# Nanobody substitutions at the loop surface of a Peptoniphilus flavodoxin

The surface this nanobody covers on Peptoniphilus flavodoxin is made mostly of loops, where tryptophans and a histidine lie among small, polar and charged residues. All structures here are computed, and each stated effect on binding likewise comes from a calculation on the interface rather than from a measurement.

Target sequence: MAKNILTAYFSASGNTEKMAKKIADFISCDIFKISPQEDYKSEDLDWRNENSRACLENKNPSTRPKIKNNVENFNSYDLILLGFPIWWHKAPLIINTFLESYDFSNKKIIYFMTDEGSVNLEVQENLKPSLKSNVKIEEGLLMQGPINEQELKNWLKKIGLIK

Starting nanobody (VHH): QVQLVETGGGLVQAGGSLRLSCAASGNNIGRLILGWFRQAPGKQRELVAAIKGDDDTYYADSVKGRFTISRDNTKGSVYLQMNSLKPEDTAVYYCAAWGASSGVGQPDYWGRGTQVTVSS

Computed backbone of the complex, before any changes:
Amino acid sequence: MAKNILTAYFSASGNTEKMAKKIADFISCDIFKISPQEDYKSEDLDWRNENSRACLENKNPSTRPKIKNNVENFNSYDLILLGFPIWWHKAPLIINTFLESYDFSNKKIIYFMTDEGSVNLEVQENLKPSLKSNVKIEEGLLMQGPINEQELKNWLKKIGLIK
Amino acid sequence: QVQLVETGGGLVQAGGSLRLSCAASGNNIGRLILGWFRQAPGKQRELVAAIKGDDDTYYADSVKGRFTISRDNTKGSVYLQMNSLKPEDTAVYYCAAWGASSGVGQPDYWGRGTQVTVSS
Repeated sequence: MAKNILTAYFSASGNTEKMAKKIADFISCDIFKISPQEDYKSEDLDWRNENSRACLENKNPSTRPKIKNNVENFNSYDLILLGFPIWWHKAPLIINTFLESYDFSNKKIIYFMTDEGSVNLEVQENLKPSLKSNVKIEEGLLMQGPINEQELKNWLKKIGLIK
Repeated sequence: QVQLVETGGGLVQAGGSLRLSCAASGNNIGRLILGWFRQAPGKQRELVAAIKGDDDTYYADSVKGRFTISRDNTKGSVYLQMNSLKPEDTAVYYCAAWGASSGVGQPDYWGRGTQVTVSS
């Protein structure tokens, strides 16, 4: 079991959750679901409604959706695999809440993403301000469309987390 | 890069029909939200219709029941079928694509537009 690795993720529609669970299973590491204090319902994610919760959050990038749970023994982890869907070229703002909730000094973050085909991603630019400048944060796998298990395994081998 | 080219504009009498076409090409084009905006002289550009995937659609209230958006990903085309046209539909119509698949905010890519004129 990889005791020093945490797979943490936010998922609204379930795709990121499927990917995160597969990663944690392949590595045999701890997993943490970043759970919003107020769950996102289907109507909150309605791409057609400019007044939906997700659209309003996108319009107010200083928003920090609250998280209702905590990582136990956060300091024990050296590597955080951080998963999220892509919303408007970026991570959802709850990821900024997560990054601002813990001290990531001396830890490495590799993020992985689920998406339906967005272009011109701005993830690094939007996450770095929530971290101290010396924190290592690195782009990992972007999974576009259905979860591809072989692509996921190949990535994990490439970054040295499975054989 | 996404590229969008509109065709099919023209002059039509009130009550008539017109079909606009947009040739769309680029990375991930079949996964992007595509749509049509229009701009009448002196007015702001407004969203008319948008489509995500094959059949997940949006229509402005002013065109519901009269306009139909569709796409053919094998041809890379997006269409706007406009029926029961009114003089108020007179505008330049723009094909547009959103670079993010999560909402109808500002499109990232625009065509040059095609003129539709509906006469009384």

Positions are numbered sequentially along each chain, not by an antibody scheme. Every substitution is in the nanobody, and each design is built on and compared with the parent, the best design up to that point. The first parent is the starting nanobody, which the model cannot place on the target with confidence.

## Design 1: G99P, V104F and Q106R

With G99P, V104F and Q106R together in CDR3, predicted affinity increases greatly. The nanobody now takes up a defined position. Its P99 rests against target E116, G117 and S118, its F104 lies against target R48 and E50, and its R106 brushes target N58, W88 and H89.

Proline may stiffen the loop where glycine left it flexible, while the larger phenylalanine and arginine can reach more of the surface. Because they arrive together, the gain cannot be assigned to any one of them. This design becomes the parent.

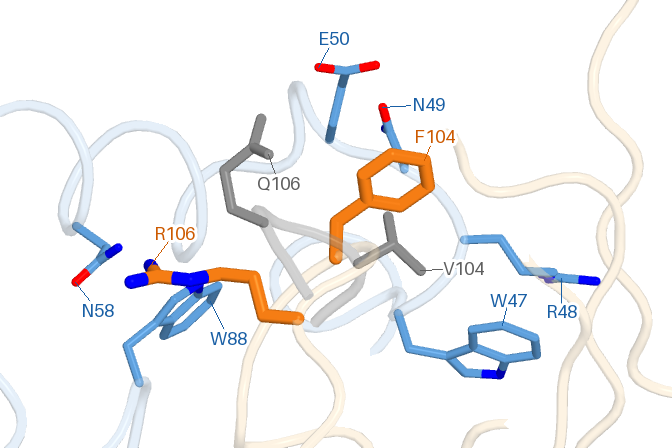
V104F and Q106R near target W47, R48, E50, N58 and W88, with old side chains in gray, new ones in orange and target residues in blue. Each close-up shows one of several predicted models, with close polar atoms joined by dashes; the text goes by what most predictions agree on, which may be fewer bonds.

## Design 2: P99H

P99H in CDR3 is expected to make a much weaker binder. The parent's proline fits against target E116 to S118, whereas with histidine the model finds no reliable placement for the nanobody. Histidine is bulkier and more polar, and it releases the backbone constraint that proline imposes, so either fit or loop shape could be responsible. P99 stays.

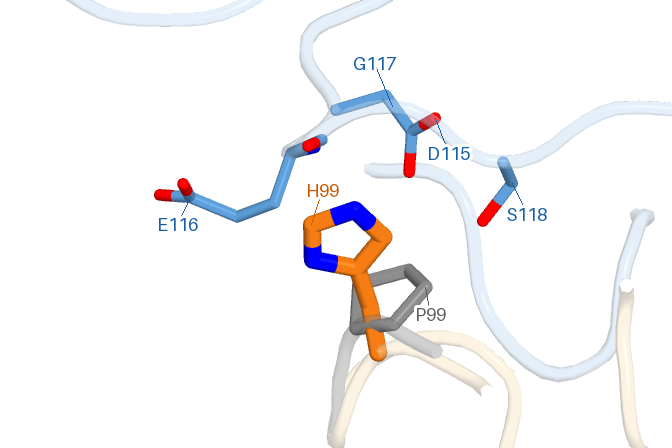
P99H beside target D115, E116, G117 and S118.

## Design 3: P99I

The modelled interface deteriorates sharply with P99I as well. Isoleucine is nonpolar like proline, yet the fit against target E116 to S118 again gives way to an uncertain binding position. Taken with the histidine result, this suggests that the site depends on proline's compact ring or restricted backbone, and that hydrophobicity alone is not enough. The parent is unchanged.

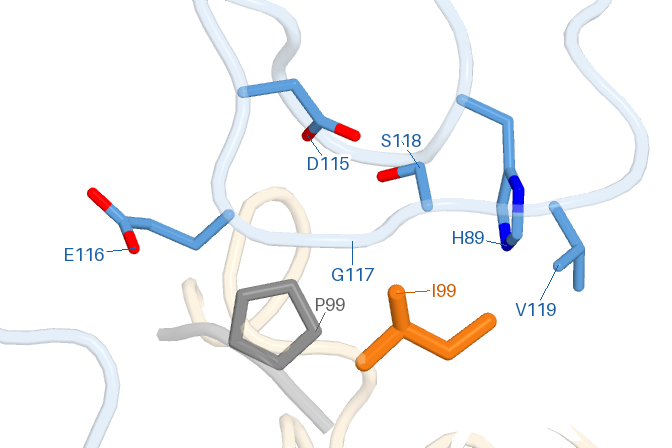
P99I with target H89 and the stretch from D115 to V119.

## Design 4: Y109P

Y109P, at the end of CDR3, brings a large decrease in predicted affinity. In the parent, Y109 hydrogen-bonds to the backbone of target G117 and leans on target V119; the variant has no well-defined complex. Proline has neither the reach nor a hydrogen-bond donor to stand in for tyrosine, and it may also distort the base of the loop. The tyrosine is retained.

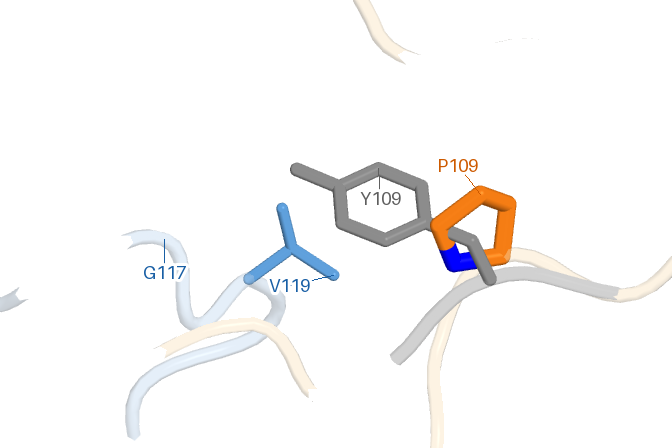
Y109P, laid onto the parent's pose, near target G117 and V119.

## Design 5: R31N, A100M and D108H

Combining R31N in CDR1 with A100M and D108H in CDR3 gives what is expected to be a far weaker binder. In the parent, R31 forms a salt bridge with target E116 and touches P146, and A100 sits against target W47. The nanobody's D108 hydrogen-bonds to target H89 and the V119 backbone while lying along S118 and V119.

The variant cannot be docked with confidence. It removes charges that make polar contacts and lengthens a small side chain next to a tryptophan, and any of these could be the cause. None of the substitutions is kept.

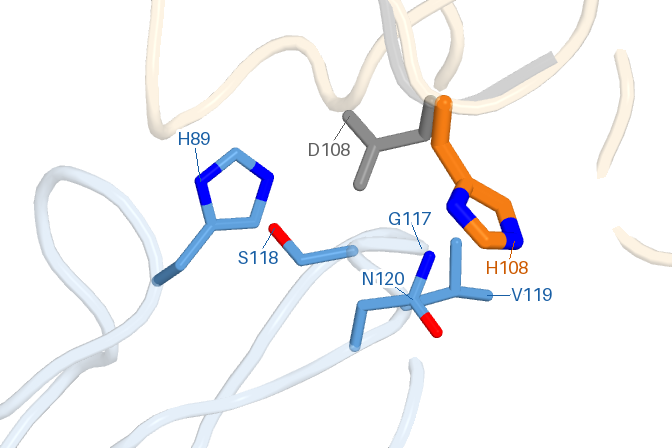
D108H, laid onto the parent's pose, with target H89 and G117 to N120.

## Design 6: W98F

With W98F in CDR3, the modelled interface improves. Neither tryptophan nor phenylalanine makes a lasting contact with the target here, and the differences appear further along the loop. The nanobody's F104 gains contact with target W47 and loses it with E50, while its R106 now lies firmly against target H89 and hydrogen-bonds to it.

The effect is probably indirect, with the smaller ring letting CDR3 settle differently. W98F is carried forward in the new parent.

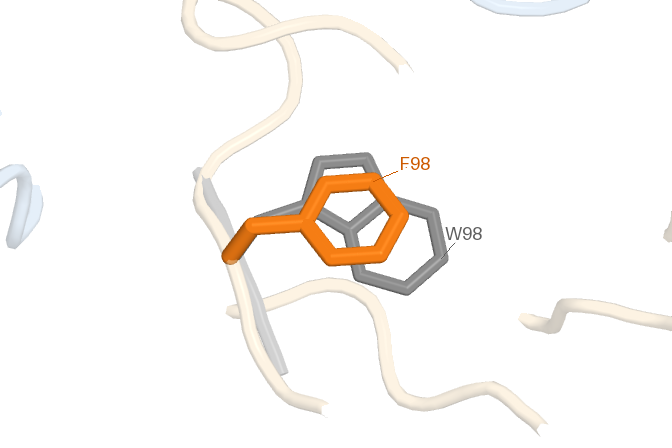
W98F, with no target residue close enough to be drawn.

## Design 7: G105D

Predicted affinity increases with G105D in CDR3. The glycine has no consistent target contact, and the aspartate only grazes target N58, which does little to explain the gain. Replacing glycine may narrow the range of shapes the loop adopts, with a polar side chain well suited to a partly exposed spot. This design takes over as the parent.

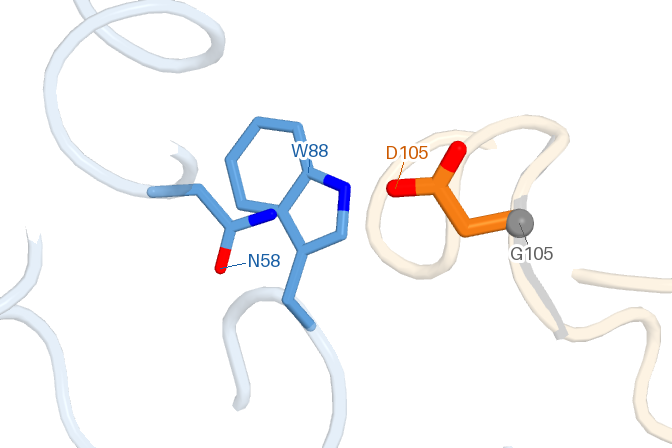
G105D near target N58 and W88.

## Design 8: Y109S

Y109S is expected to be a much weaker binder than the parent. Serine keeps a hydroxyl but appears too short to use it, and both the hydrogen bond to the target G117 backbone and the contact with V119 disappear.

Elsewhere in CDR3, P99 loses contact with target G117, S102 loses its hydrogen bond to target H89, and R106 loses its bond to the target V119 backbone. The tyrosine seems to help seat the whole loop, and it remains in place.

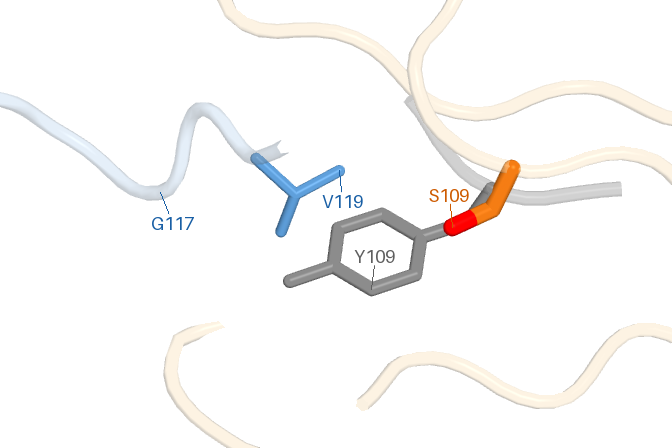
Y109S with target G117 and V119.

## Design 9: L32E, D56S and G103R

L32E in CDR1, D56S in CDR2 and G103R in CDR3 together make the modelled interface deteriorate severely. In the parent, L32 lightly touches target E116 and G117, and G103 just reaches target W88. The nanobody's D56 is more involved, lying against and hydrogen-bonding to target W47 while forming a salt bridge with R48.

No dependable pose remains. A glutamate near target E116 could be repelled, serine cannot make the salt bridge, and arginine may not fit where glycine does, but this design does not separate these possibilities. The parent stands.

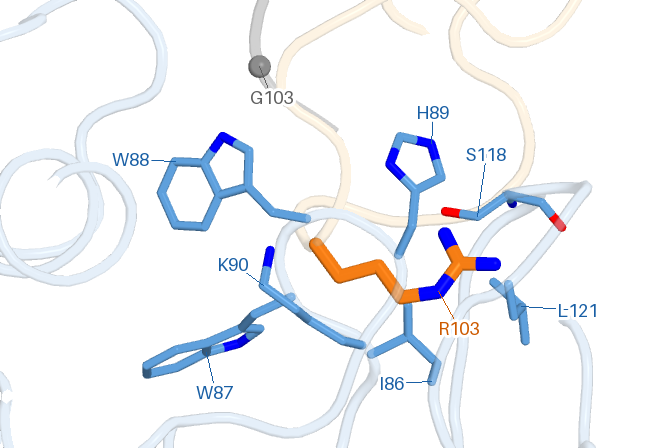
G103R, laid onto the parent's pose, among target I86 to K90, S118 and L121.

## Design 10: F104R

F104R in CDR3 leaves predicted affinity about the same. Phenylalanine's contact with target W47 is exchanged for a salt bridge from arginine to target E50, and the nanobody's S101 no longer rests on target W87. The new charge pair plausibly offsets the lost packing, since both an aromatic and an acidic partner are within reach. With no clear gain, F104 is kept.

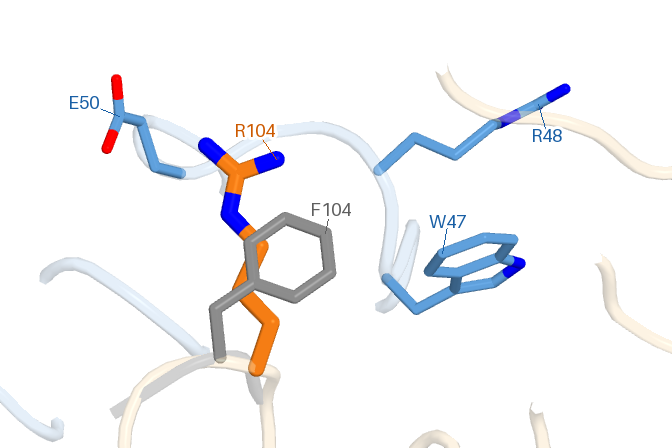
F104R near target W47, R48 and E50.

## Design 11: L32V

The conservative CDR1 substitution L32V produces a steep decrease in predicted affinity. Leucine only skims target E116 and G117, and valine still skims E116, so the direct contacts hardly account for it.

The larger changes are in CDR3: A100 leaves target W47, S101 loses its backbone-to-backbone hydrogen bond with target W88, and S102 loses its bond to target H89. Leucine may support CDR3 in a way that the shorter, β-branched valine cannot. L32 is retained.

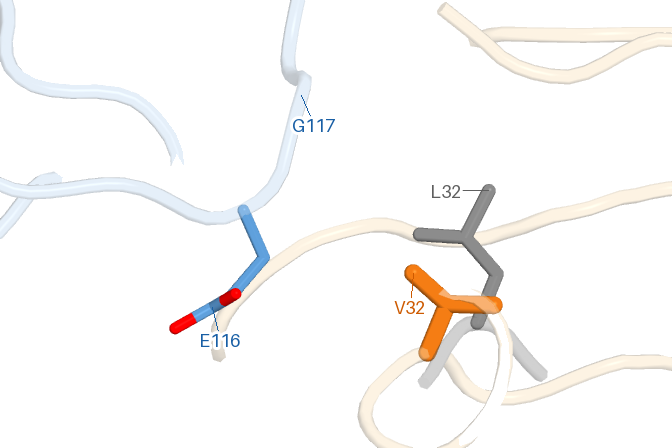
L32V beside target E116 and G117.

## Design 12: A100I

A100I in CDR3 is expected to be a weaker binder. Isoleucine sits against target W47 just as alanine does, and the nanobody's D105 even gains a hydrogen bond to target N58, so the contacts do not explain the decline. The extra bulk may be awkward beside the tryptophan, which would also fit the earlier design containing A100M. Alanine stays.

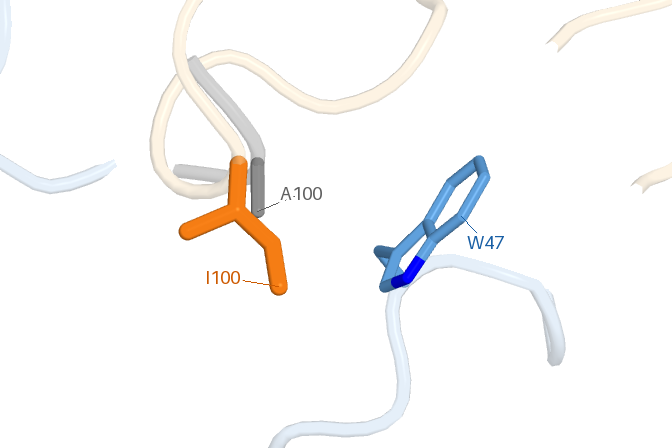
A100I next to target W47.

## Design 13: D108N

The modelled interface deteriorates markedly with D108N in CDR3. Asparagine still lies along target S118 and V119, but it bonds to the G117 backbone in place of aspartate's hydrogen bonds to H89 and the V119 backbone. The bonds from nanobody S102 to target H89 and from R106 to the target V119 backbone are also lost.

The two side chains are nearly the same size, which points to the carboxylate, with its charge and its paired acceptor oxygens, as the organizer of this network. That reading also fits the design containing D108H. The substitution is dropped.

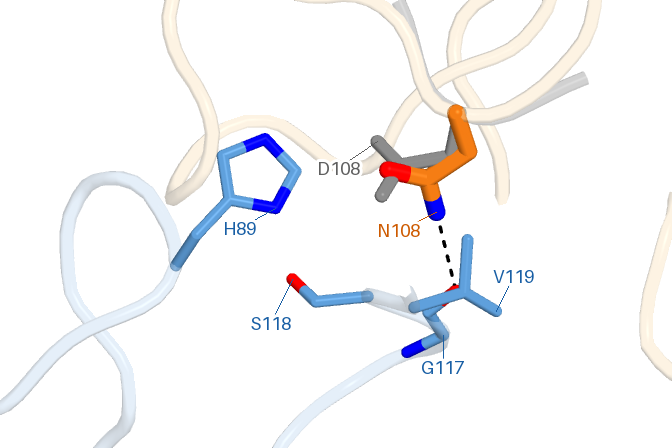
D108N with target H89, G117, S118 and V119.

## Design 14: Y109H

Predicted affinity decreases greatly with Y109H in CDR3. Histidine preserves tyrosine's hydrogen bond to the target G117 backbone and its contact with V119. Even so, nanobody S102 no longer bonds to target H89, nor R106 to the target V119 backbone.

A smaller ring may have to shift the loop to reach the same partners. Proline, serine and histidine all fall short here, which suggests that tyrosine's full length and shape matter. The parent keeps Y109.

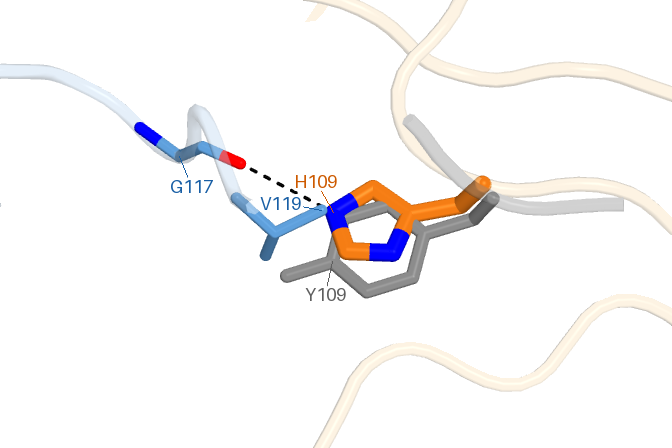
Y109H against target G117 and V119.

## Design 15: R31Y

R31Y in CDR1 yields a far weaker binder in the prediction. Arginine forms a salt bridge with target E116 and touches P146, whereas tyrosine merely rests against E116. A neutral ring cannot complement the glutamate's charge, which is the likely cost and one shared by the design containing R31N. R31 remains.

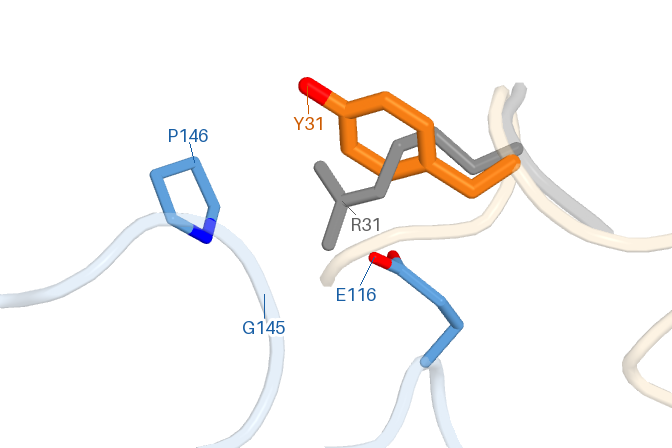
R31Y near target E116, G145 and P146.

## Design 16: R106E

With the CDR3 charge reversal R106E, the modelled interface deteriorates badly. In the parent, R106 lies against target H89, hydrogen-bonds to the V119 and N120 backbone, and forms a salt bridge with E122. Glutamate instead contacts target W88 and H89, bonding to the latter, and nanobody D105 gains a bond to target W88.

Meanwhile, nanobody P99 loses contact with target G117, and S102 loses its bonds to target H89 and S118. A carboxylate cannot donate hydrogen bonds to backbone carbonyls and is probably repelled by target E122, so the new contacts appear to be a poor trade. R106 is kept.

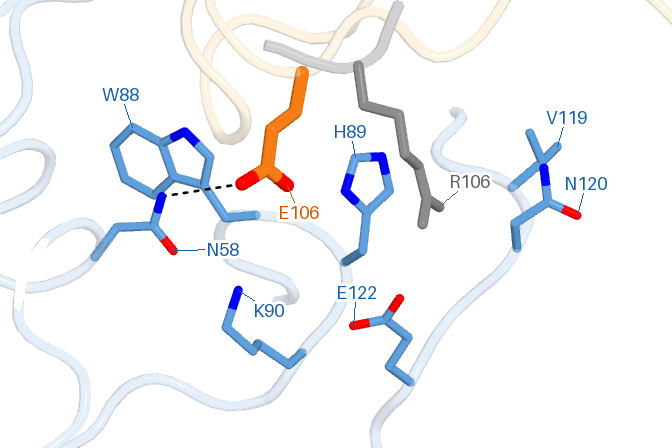
R106E among target N58, W88, H89, K90, V119, N120 and E122.

## The resulting nanobody

The best design overall is design 7, which carries W98F, G99P, V104F, G105D and Q106R, all in CDR3. It has a confidently modelled interface and is expected to be a much stronger binder than the starting nanobody.

Final sequence: QVQLVETGGGLVQAGGSLRLSCAASGNNIGRLILGWFRQAPGKQRELVAAIKGDDDTYYADSVKGRFTISRDNTKGSVYLQMNSLKPEDTAVYYCAAFPASSGFDRPDYWGRGTQVTVSS

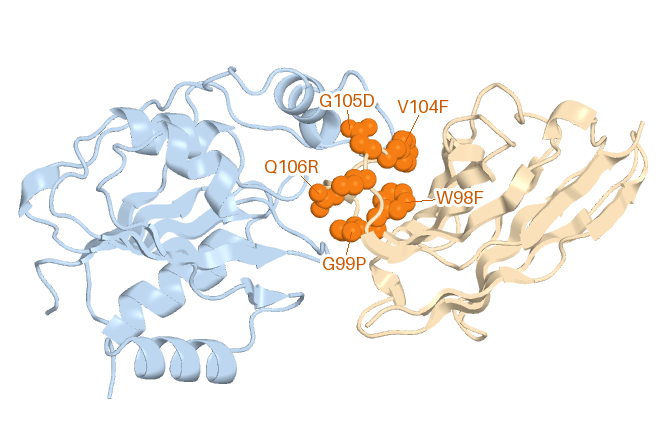
The whole final complex, with the target in pale blue, the nanobody in pale orange and side chains that differ from the start as orange spheres.

## What this target wants from a binder

Around target H89 and E116 to E122, the predictions favor a precisely placed polar network. The nanobody supplies arginine at 31 for target E116, arginine at 106 for target E122 and the nearby backbone, aspartate at 108 for target H89 and V119, and tyrosine at 109 for target G117 and V119. Its P99 fits against the same stretch, while S101 and S102 hydrogen-bond to the target's I86 to H89 loop and to S118, although neither serine is varied here.

Target W47 is surrounded by nanobody I33, A50, K52, D56, Y58, A100 and F104, with D56 also pairing with target R48. The predictions prefer alanine to isoleucine at 100 and accept either phenylalanine or arginine at 104. They also favor L32, F98 and D105, which barely meet the target, if at all, and probably act by shaping CDR3.

The changes they disfavor are removing or reversing the charges at 31, 106 and 108, replacing P99, shortening Y109 or L32, and adding bulk at 100. Even close substitutes can be costly in the models, often with the loss of hydrogen bonds elsewhere in CDR3.